The target was a bacterial DUF2241 domain-containing protein.

Target sequence: MSGEKNLDKLIASMSPELLEDKYIFHSVADIDWASIAKLIPKGVFQEKEGMTLIINEQTAIDSGIHYDQLYRCITLNVHSSLEAVGLTAAFSNVLTKHNISANVVAGYYHDHIFVADKDAQRALTALTSLSLEMAADTKL

Starting minibinder sequence: SSEAADRLIEMLRDGAGEPRLVFRLPADEYADVWAALAEFLDEQLALLGSDEALIDPTRVFLLWEDIGPGTATVDIVFLN

Backbone model:
């Protein structure tokens, strides 16, 4: 199995899934893990400005956290190993062609693509179309 | 009751030198696991700079992933 054929198979089987929950990105300057954990974040990572939290919309509302942008998460259900060279470029190129900004978070098992709520259906359609086109090409 | 939380904390103390920990748990134990993790990280924050510190809790990446019905994963990367 060569790298290019493996990449084509990974793209064909991406299985994009739009998660039901909505998310916001929130930054805290002071690190208090007890307070962070109460927000039950999907993700936490350090930036030079502070700790960035990805938290559920309802939790943000319940906690009185202000946000400017609402995001949806599209999870690629294929196992995206660190050796899956080119997968990120492939789906990022498709989203760029549709003028969709995305934040990509690479988990151990899956890539997670965060897009503005208003762009979510277009993004899901674009990624699904990329996958279906690759599946048709691979069969031929 | 969170056996998953107890196992995670044991793994963090025993394997503190590892740059990445991927921990699988029952999805309904997520809140208990987060609470235990937060307690451990705040403990480590209080120890930061001492000989007793195992990790730097200001330099971590954490991500929750669902990987099947009723199962979830916490992906923890320790940044040096």
């Amino acid at each position: 199995m060569s790298g290019e054929k493996n990449l084509d198979k990974l793209i064909a089987s991406m299985s994009p899934e739009l998660l039901e929950d909505k998310y916001i990105f929130h930054s805290v300057a002071d690190i208090d893990w007890a307070s962070i954990a109460k927000l039950i974040p999907k993700g936490v990572f350090q930036e030079k400005e502070g700790m960035t939290l990805i938290i559920n919309e309802q939790t943000a509302i319940d906690s009185g956290i202000h946000y400017d942008q609402l995001y949806r998460c599209i999870t690629l259900n294929v196992h995206s190993s660190l050796e899956a060279v080119g997968l990120t470029a492939a789906f990022s190129n498709v989203l760029t062609k549709h003028n969709i900004s995305a934040n990509v978070v690479a988990g151990y098992y899956h890539d997670h693509i965060f897009v503005a709520d208003k762009d979510a259906q277009r993004a899901l359609t674009a990624l699904t179309s990329l996958s279906l086109e690759m599946a048709a090409d691979t069969k031929l | 009751s969170s056996e998953a939380a107890d196992r995670l904390i044991e793994m963090l103390r025993d394997g503190a030198g590892e740059p990445r920990l991927v921990f699988r748990l029952p999805a309904d134990e997520y809140a208990d696991v987060w609470a235990a993790l937060a307690e451990f990280l705040d403990e480590q924050l209080a120890l930061l700079g001492s000989d007793e510190a195992l990790i730097d809790p200001t330099r971590v990446f954490l991500l929750w992933e669902d990987i099947g019905p009723g199962t979830a994963t916490v992906d923890i990367v320790f940044l040096n």

All structures, and every gain, loss or neutral effect described, were computed rather than measured.

## Variant 1: p.Ala38Trp

Given p.Ala38Trp, the model expected greatly diminished binding. Ala38, in the binder's second helix, had rested against target Trp33, whereas the tryptophan variant could not be placed on the target with confidence. The large indole probably did not fit where a methyl group had.

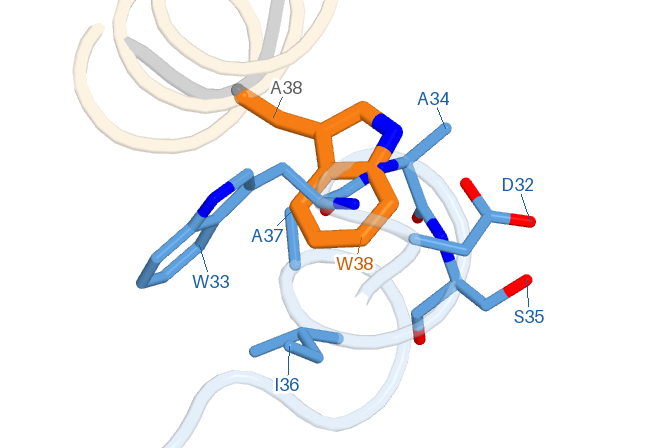
The p.Ala38Trp variant laid onto the earlier design's pose, with the old side chain in gray, the new one in orange and target residues Asp32 to Ala37 in blue. Each close-up shows one of several predicted models, with close polar atoms joined by dashes; some don't hold up in repeat predictions, and the text doesn't count them.

## Variant 2: p.Leu63Phe

The p.Leu63Phe variant was predicted to come out ahead of the starting design and became the incumbent. Leu63, on the binder's second strand, had contacted target Lys42 and Val105. Phenylalanine kept both and also reached target His112 and Phe114, suggesting that its ring filled this partly aromatic site more completely.

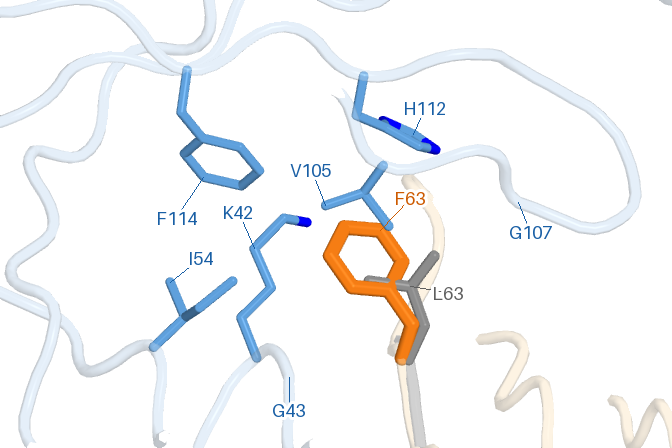
The p.Leu63Phe site with target residues including Lys42, Val105, His112 and Phe114.

## Variant 3: p.Val60Glu

Per the model, p.Val60Glu probably lowered affinity sharply. Val60, on the second strand, had touched target Trp33, while glutamate only hydrogen-bonded through its backbone to target Gln46. Binder Asp42 also lost its hydrogen bonds to the backbone of target Trp33 and Ala34, and binder Leu45 left target Ile31. A charge beside this nonpolar cluster may have unsettled the neighboring helix.

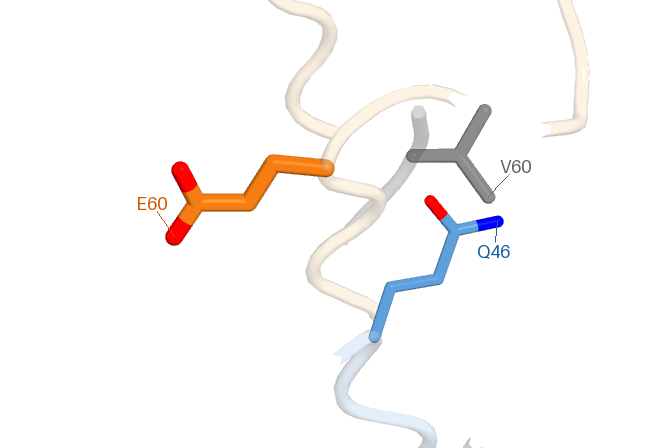
The p.Val60Glu site and target Gln46, with the old binder laid onto the new pose.

## Variant 4: p.Leu79Val

With p.Leu79Val, binding was expected to be essentially unaltered, and the incumbent stayed. Leu79, in the binder's terminal loop, had only grazed target Gln46, and valine made no consistent contact. Binder Glu65 lost its contact with target Gly107 and its hydrogen bond to the backbone of target His110, at no evident cost.

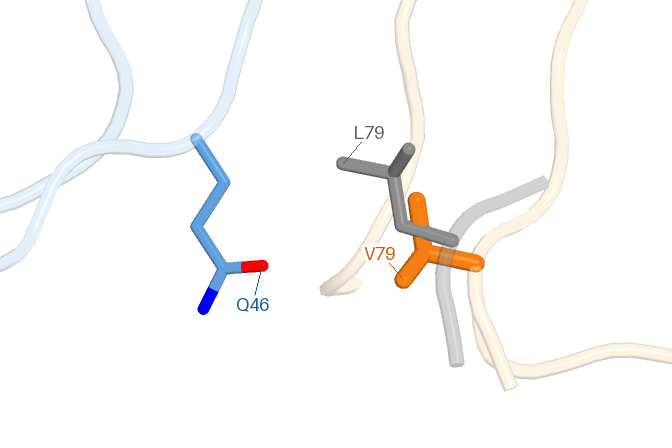
The p.Leu79Val site with target Gln46.

## Variant 5: p.Leu79Gln

The p.Leu79Gln variant was predicted to finish level with the incumbent and was not retained. Glutamine likewise found no lasting partner, and binder Glu65 again lost its bond to target His110. Tolerance of both polar and nonpolar replacements suggested that position 79 contributed little.

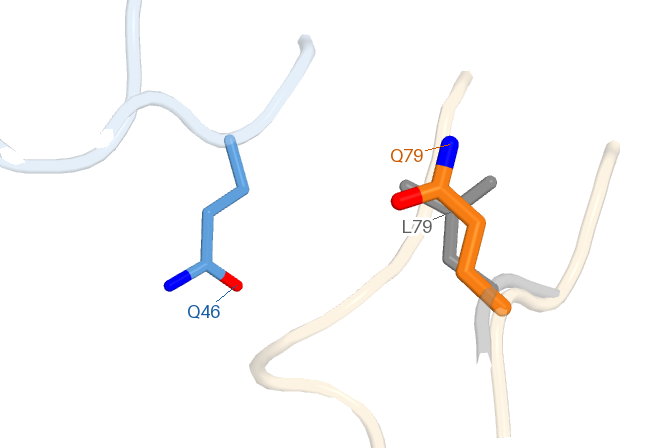
The p.Leu79Gln site with target Gln46.

## Variant 6: p.Phe63Ile

According to the model, p.Phe63Ile probably reduced affinity. Isoleucine still met target Val105 and His112 but not Lys42 or Phe114, and the adjacent binder Leu62 lost its packing against target Trp33 and Val44. The shorter, β-branched side chain apparently could not span the site as the ring had, and Phe63 was kept.

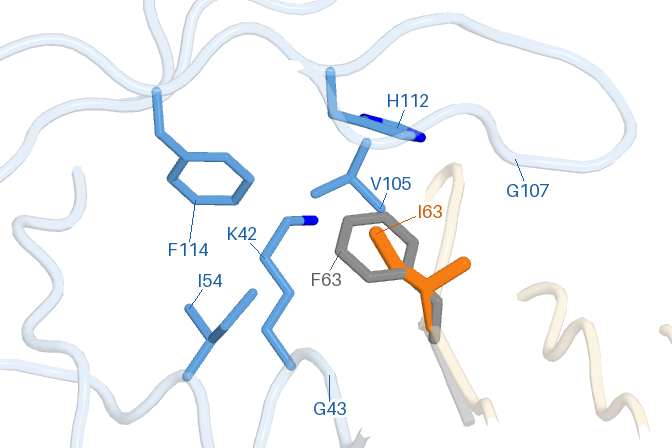
The p.Phe63Ile site with target residues including Lys42, Val105, His112 and Phe114.

## Variant 7: p.Glu65Asp

Given p.Glu65Asp, the model anticipated little change in binding, and glutamate was kept. Glu65, on the second strand, had touched target Gly107 and hydrogen-bonded to target His112 and the backbone of Tyr108, Tyr109 and His110. Aspartate, one methylene shorter, merely lay against His112. The lost bonds may have offered little net benefit over bonds to water.

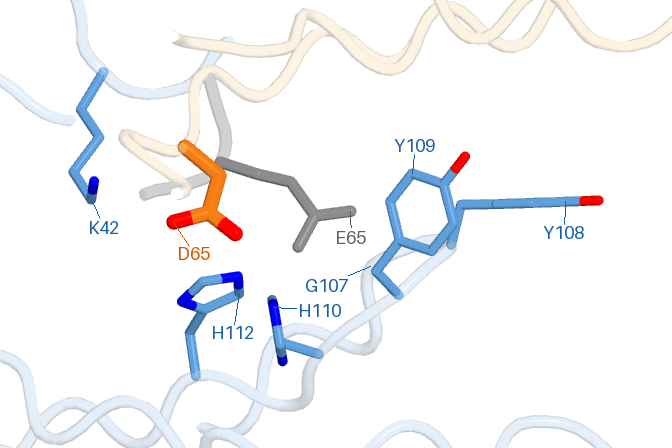
The p.Glu65Asp site with target Lys42, Gly107 to His110, and His112.

## Variant 8: p.Phe61Asn

The p.Phe61Asn variant was predicted to outperform the incumbent and replaced it. Phe61, on the second strand, had lain against target Phe45 and Val105. Asparagine kept the Phe45 contact and hydrogen-bonded to the backbone of target Gln46.

Nearby, binder Val60 exchanged its contact with target Trp33 for a backbone hydrogen bond to Gln46. Binder Phe63 reached target Phe45, and binder Trp34 bonded to the backbone of target Pro41. The smaller, polar side chain plausibly let the binder and target strands pair more closely.

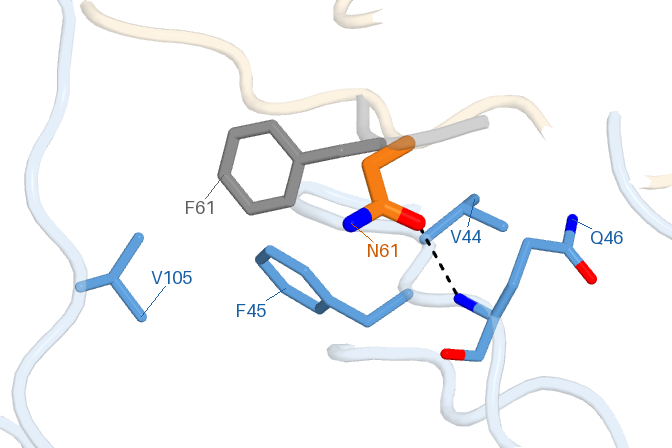
The p.Phe61Asn site with target Val44, Phe45, Gln46 and Val105.

## Variant 9: p.Val22Ala

Per the model, p.Val22Ala probably left affinity unchanged, and it was not carried forward. Both residues at this first-strand position contacted target Tyr108, so a methyl group seemed sufficient. Binder Arg20 gained a hydrogen bond to the backbone of target Ala106, and binder Glu65 a contact with target Tyr109, without apparent benefit.

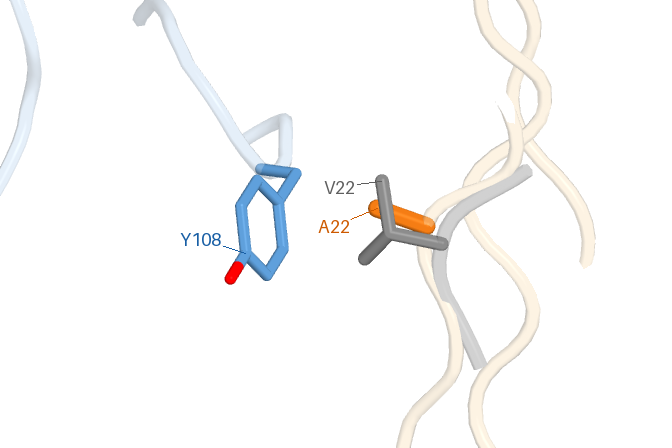
The p.Val22Ala site with target Tyr108.

## Variant 10: p.Val60Asn

With p.Val60Asn, binding was expected to be much weaker. The backbone hydrogen bond from binder position 60 to target Gln46 disappeared, and asparagine touched target Trp33 instead. That exchange alone hardly explained the drop, since glutamate had made the Gln46 bond and also fared badly. Both results suggested a need for a nonpolar, strand-favoring residue, perhaps to support the binder's own fold.

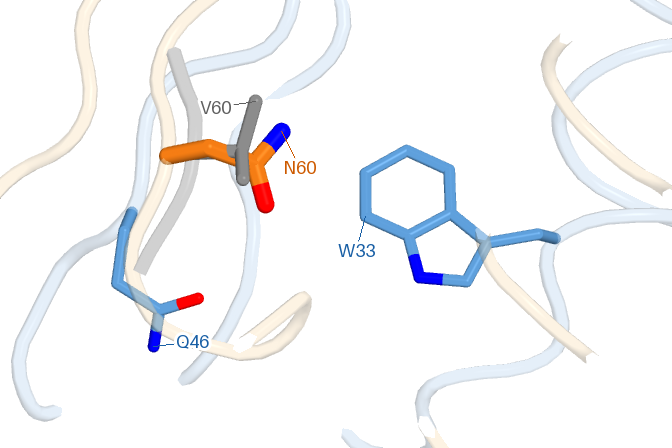
The p.Val60Asn site with target Trp33 and Gln46.

## Variant 11: p.Leu62Ala

The p.Leu62Ala variant was predicted to fall far behind the incumbent. Alanine preserved the second strand's main-chain hydrogen bond with target Val44 but lacked leucine's packing against target Trp33 and Val44. Binder Pro57 also lost its packing against Trp33, and binder Val60 its bond to target Gln46. New contacts, including a salt bridge from binder Asp66 to target Lys42, did not compensate, implying that strand pairing needed hydrophobic support.

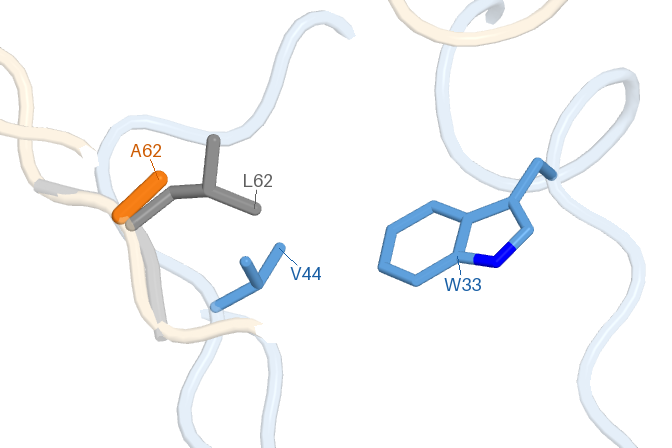
The p.Leu62Ala site with target Trp33 and Val44.

## Variant 12: p.Ala38Phe

In the model, p.Ala38Phe probably lowered affinity. Whereas alanine had met only target Trp33, phenylalanine extended from the second helix to Ile36, Ala37 and Pro41 as well. However, binder Trp34 lost its packing against target Trp33, Ala37 and Pro41. The added ring appeared to displace a better-suited neighbor, consistent with the crowding inferred for tryptophan here.

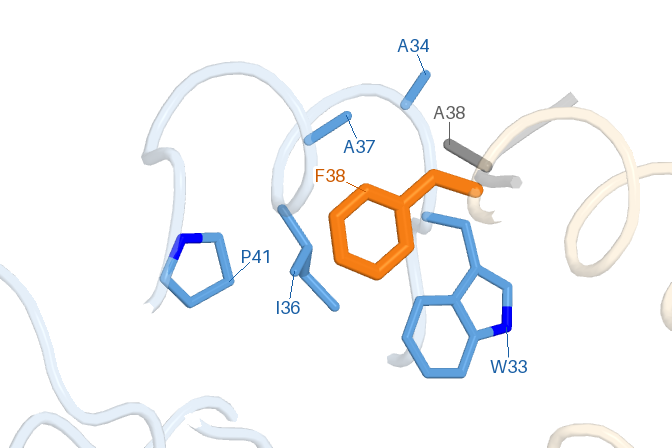
The p.Ala38Phe site with target Trp33, Ala34, Ile36, Ala37 and Pro41.

## Variant 13: p.Thr58Arg

Given p.Thr58Arg, the model expected comparable binding, and threonine stayed. Both side chains at this binder loop position lay against target Ile31. Arginine's aliphatic stem may have stood in for threonine while its charge remained in solvent.

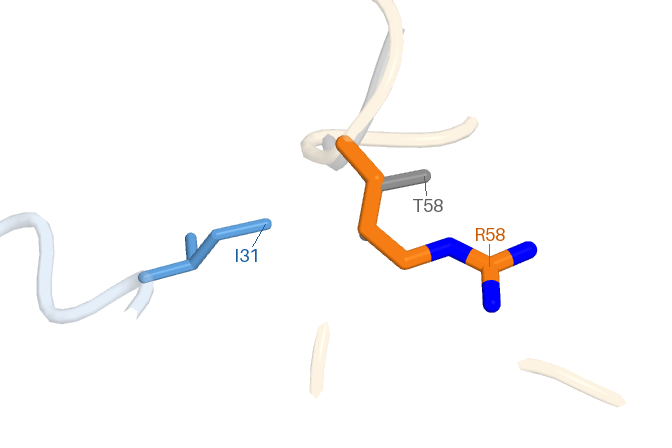
The p.Thr58Arg site with target Ile31.

## Variant 14: p.Phe63Ser

The p.Phe63Ser variant was predicted to trail the incumbent by a wide margin. The ring had engaged target Lys42, Phe45, Val105, His112 and Phe114, whereas serine only brushed Lys42 and Gly43. Hydrogen bonds from binder Tyr30 and Trp34 to target Pro41 were also lost, as was a bond from the binder Trp64 backbone to target Lys42. The small, polar serine presumably left empty a site that isoleucine had partly filled.

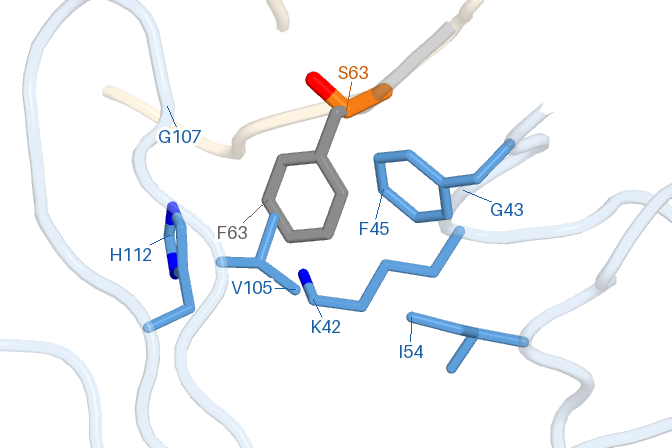
The p.Phe63Ser site with target residues including Lys42, Gly43, Phe45, Val105 and His112.

## Variant 15: p.Tyr30Arg

Per the model, p.Tyr30Arg probably boosted affinity, and this variant became the incumbent. Tyr30, in the second helix, had contacted target Ile40 and hydrogen-bonded to the backbone of Ile40 and Pro41. Arginine kept only the packing against Ile40, while binder Glu65 lost its contact with target Gly107 and its bonds to the Tyr108 and Tyr109 backbone. These contact changes did not explain the gain.

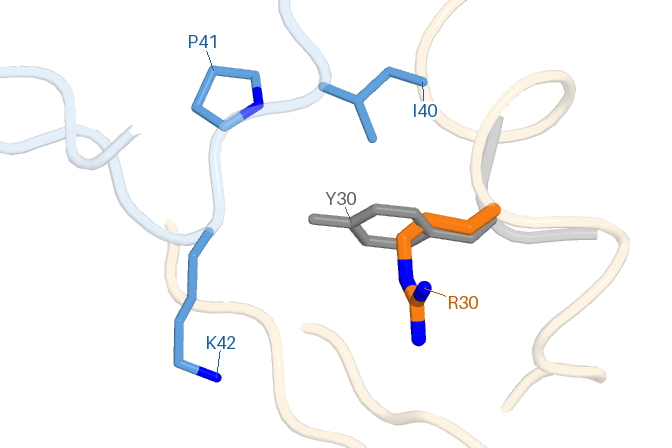
The p.Tyr30Arg site with target Ile40, Pro41 and Lys42.

## Variant 16: p.Ala31Ser

With p.Ala31Ser, binding was expected to remain much the same, and the mutation was not retained. Alanine and serine at this second-helix position both made only glancing contact with target Ile40, so the hydroxyl seemingly had little to act on.

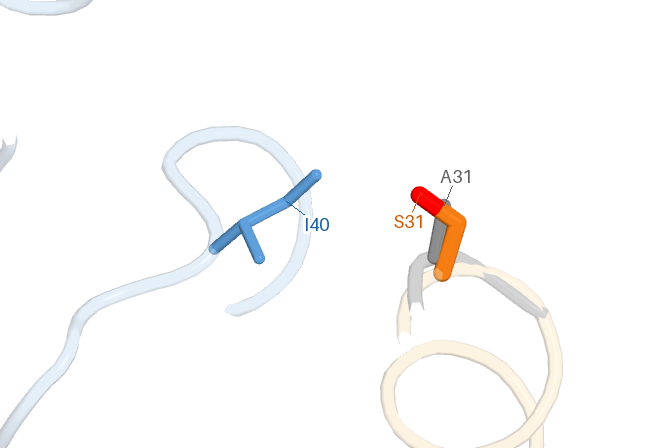
The p.Ala31Ser site with target Ile40.

## Final design and target preferences

The best design carried p.Tyr30Arg/p.Phe61Asn/p.Leu63Phe and was predicted to bind far better than the starting design, with a confidently modelled interface.

Final sequence: SSEAADRLIEMLRDGAGEPRLVFRLPADERADVWAALAEFLDEQLALLGSDEALIDPTRVNLFWEDIGPGTATVDIVFLN

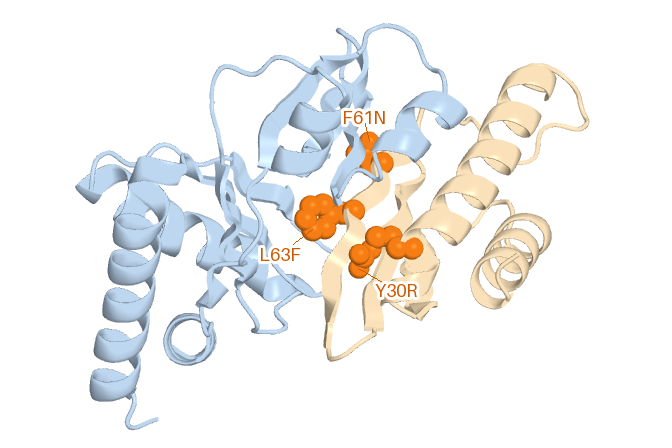
The final complex, with the target in pale blue, the binder in pale orange and the side chains that differed from the start as orange spheres.

The predictions favored a binder whose second strand paired with target Lys42 and Val44 through the backbone of Trp64 and Leu62. Along that strand, they favored nonpolar valine at position 60, hydrogen-bonding asparagine at 61, and leucine at 62 to cover target Trp33 and Val44. Position 63 did best with an aromatic ring reaching target Phe45, Val105, His112 and Phe114.

On the binder's second helix, the preferred arrangement was a small residue at 38, apparently leaving room for binder Trp34 to lie across target Trp33, Ala37 and Pro41. Arginine was preferred to tyrosine at 30, for unclear reasons. Binder positions 22, 31, 58, 65 and 79 tolerated the replacements tried. The predictions argued against bulk at 38, charged or polar residues at 60, and smaller side chains at 62 or 63.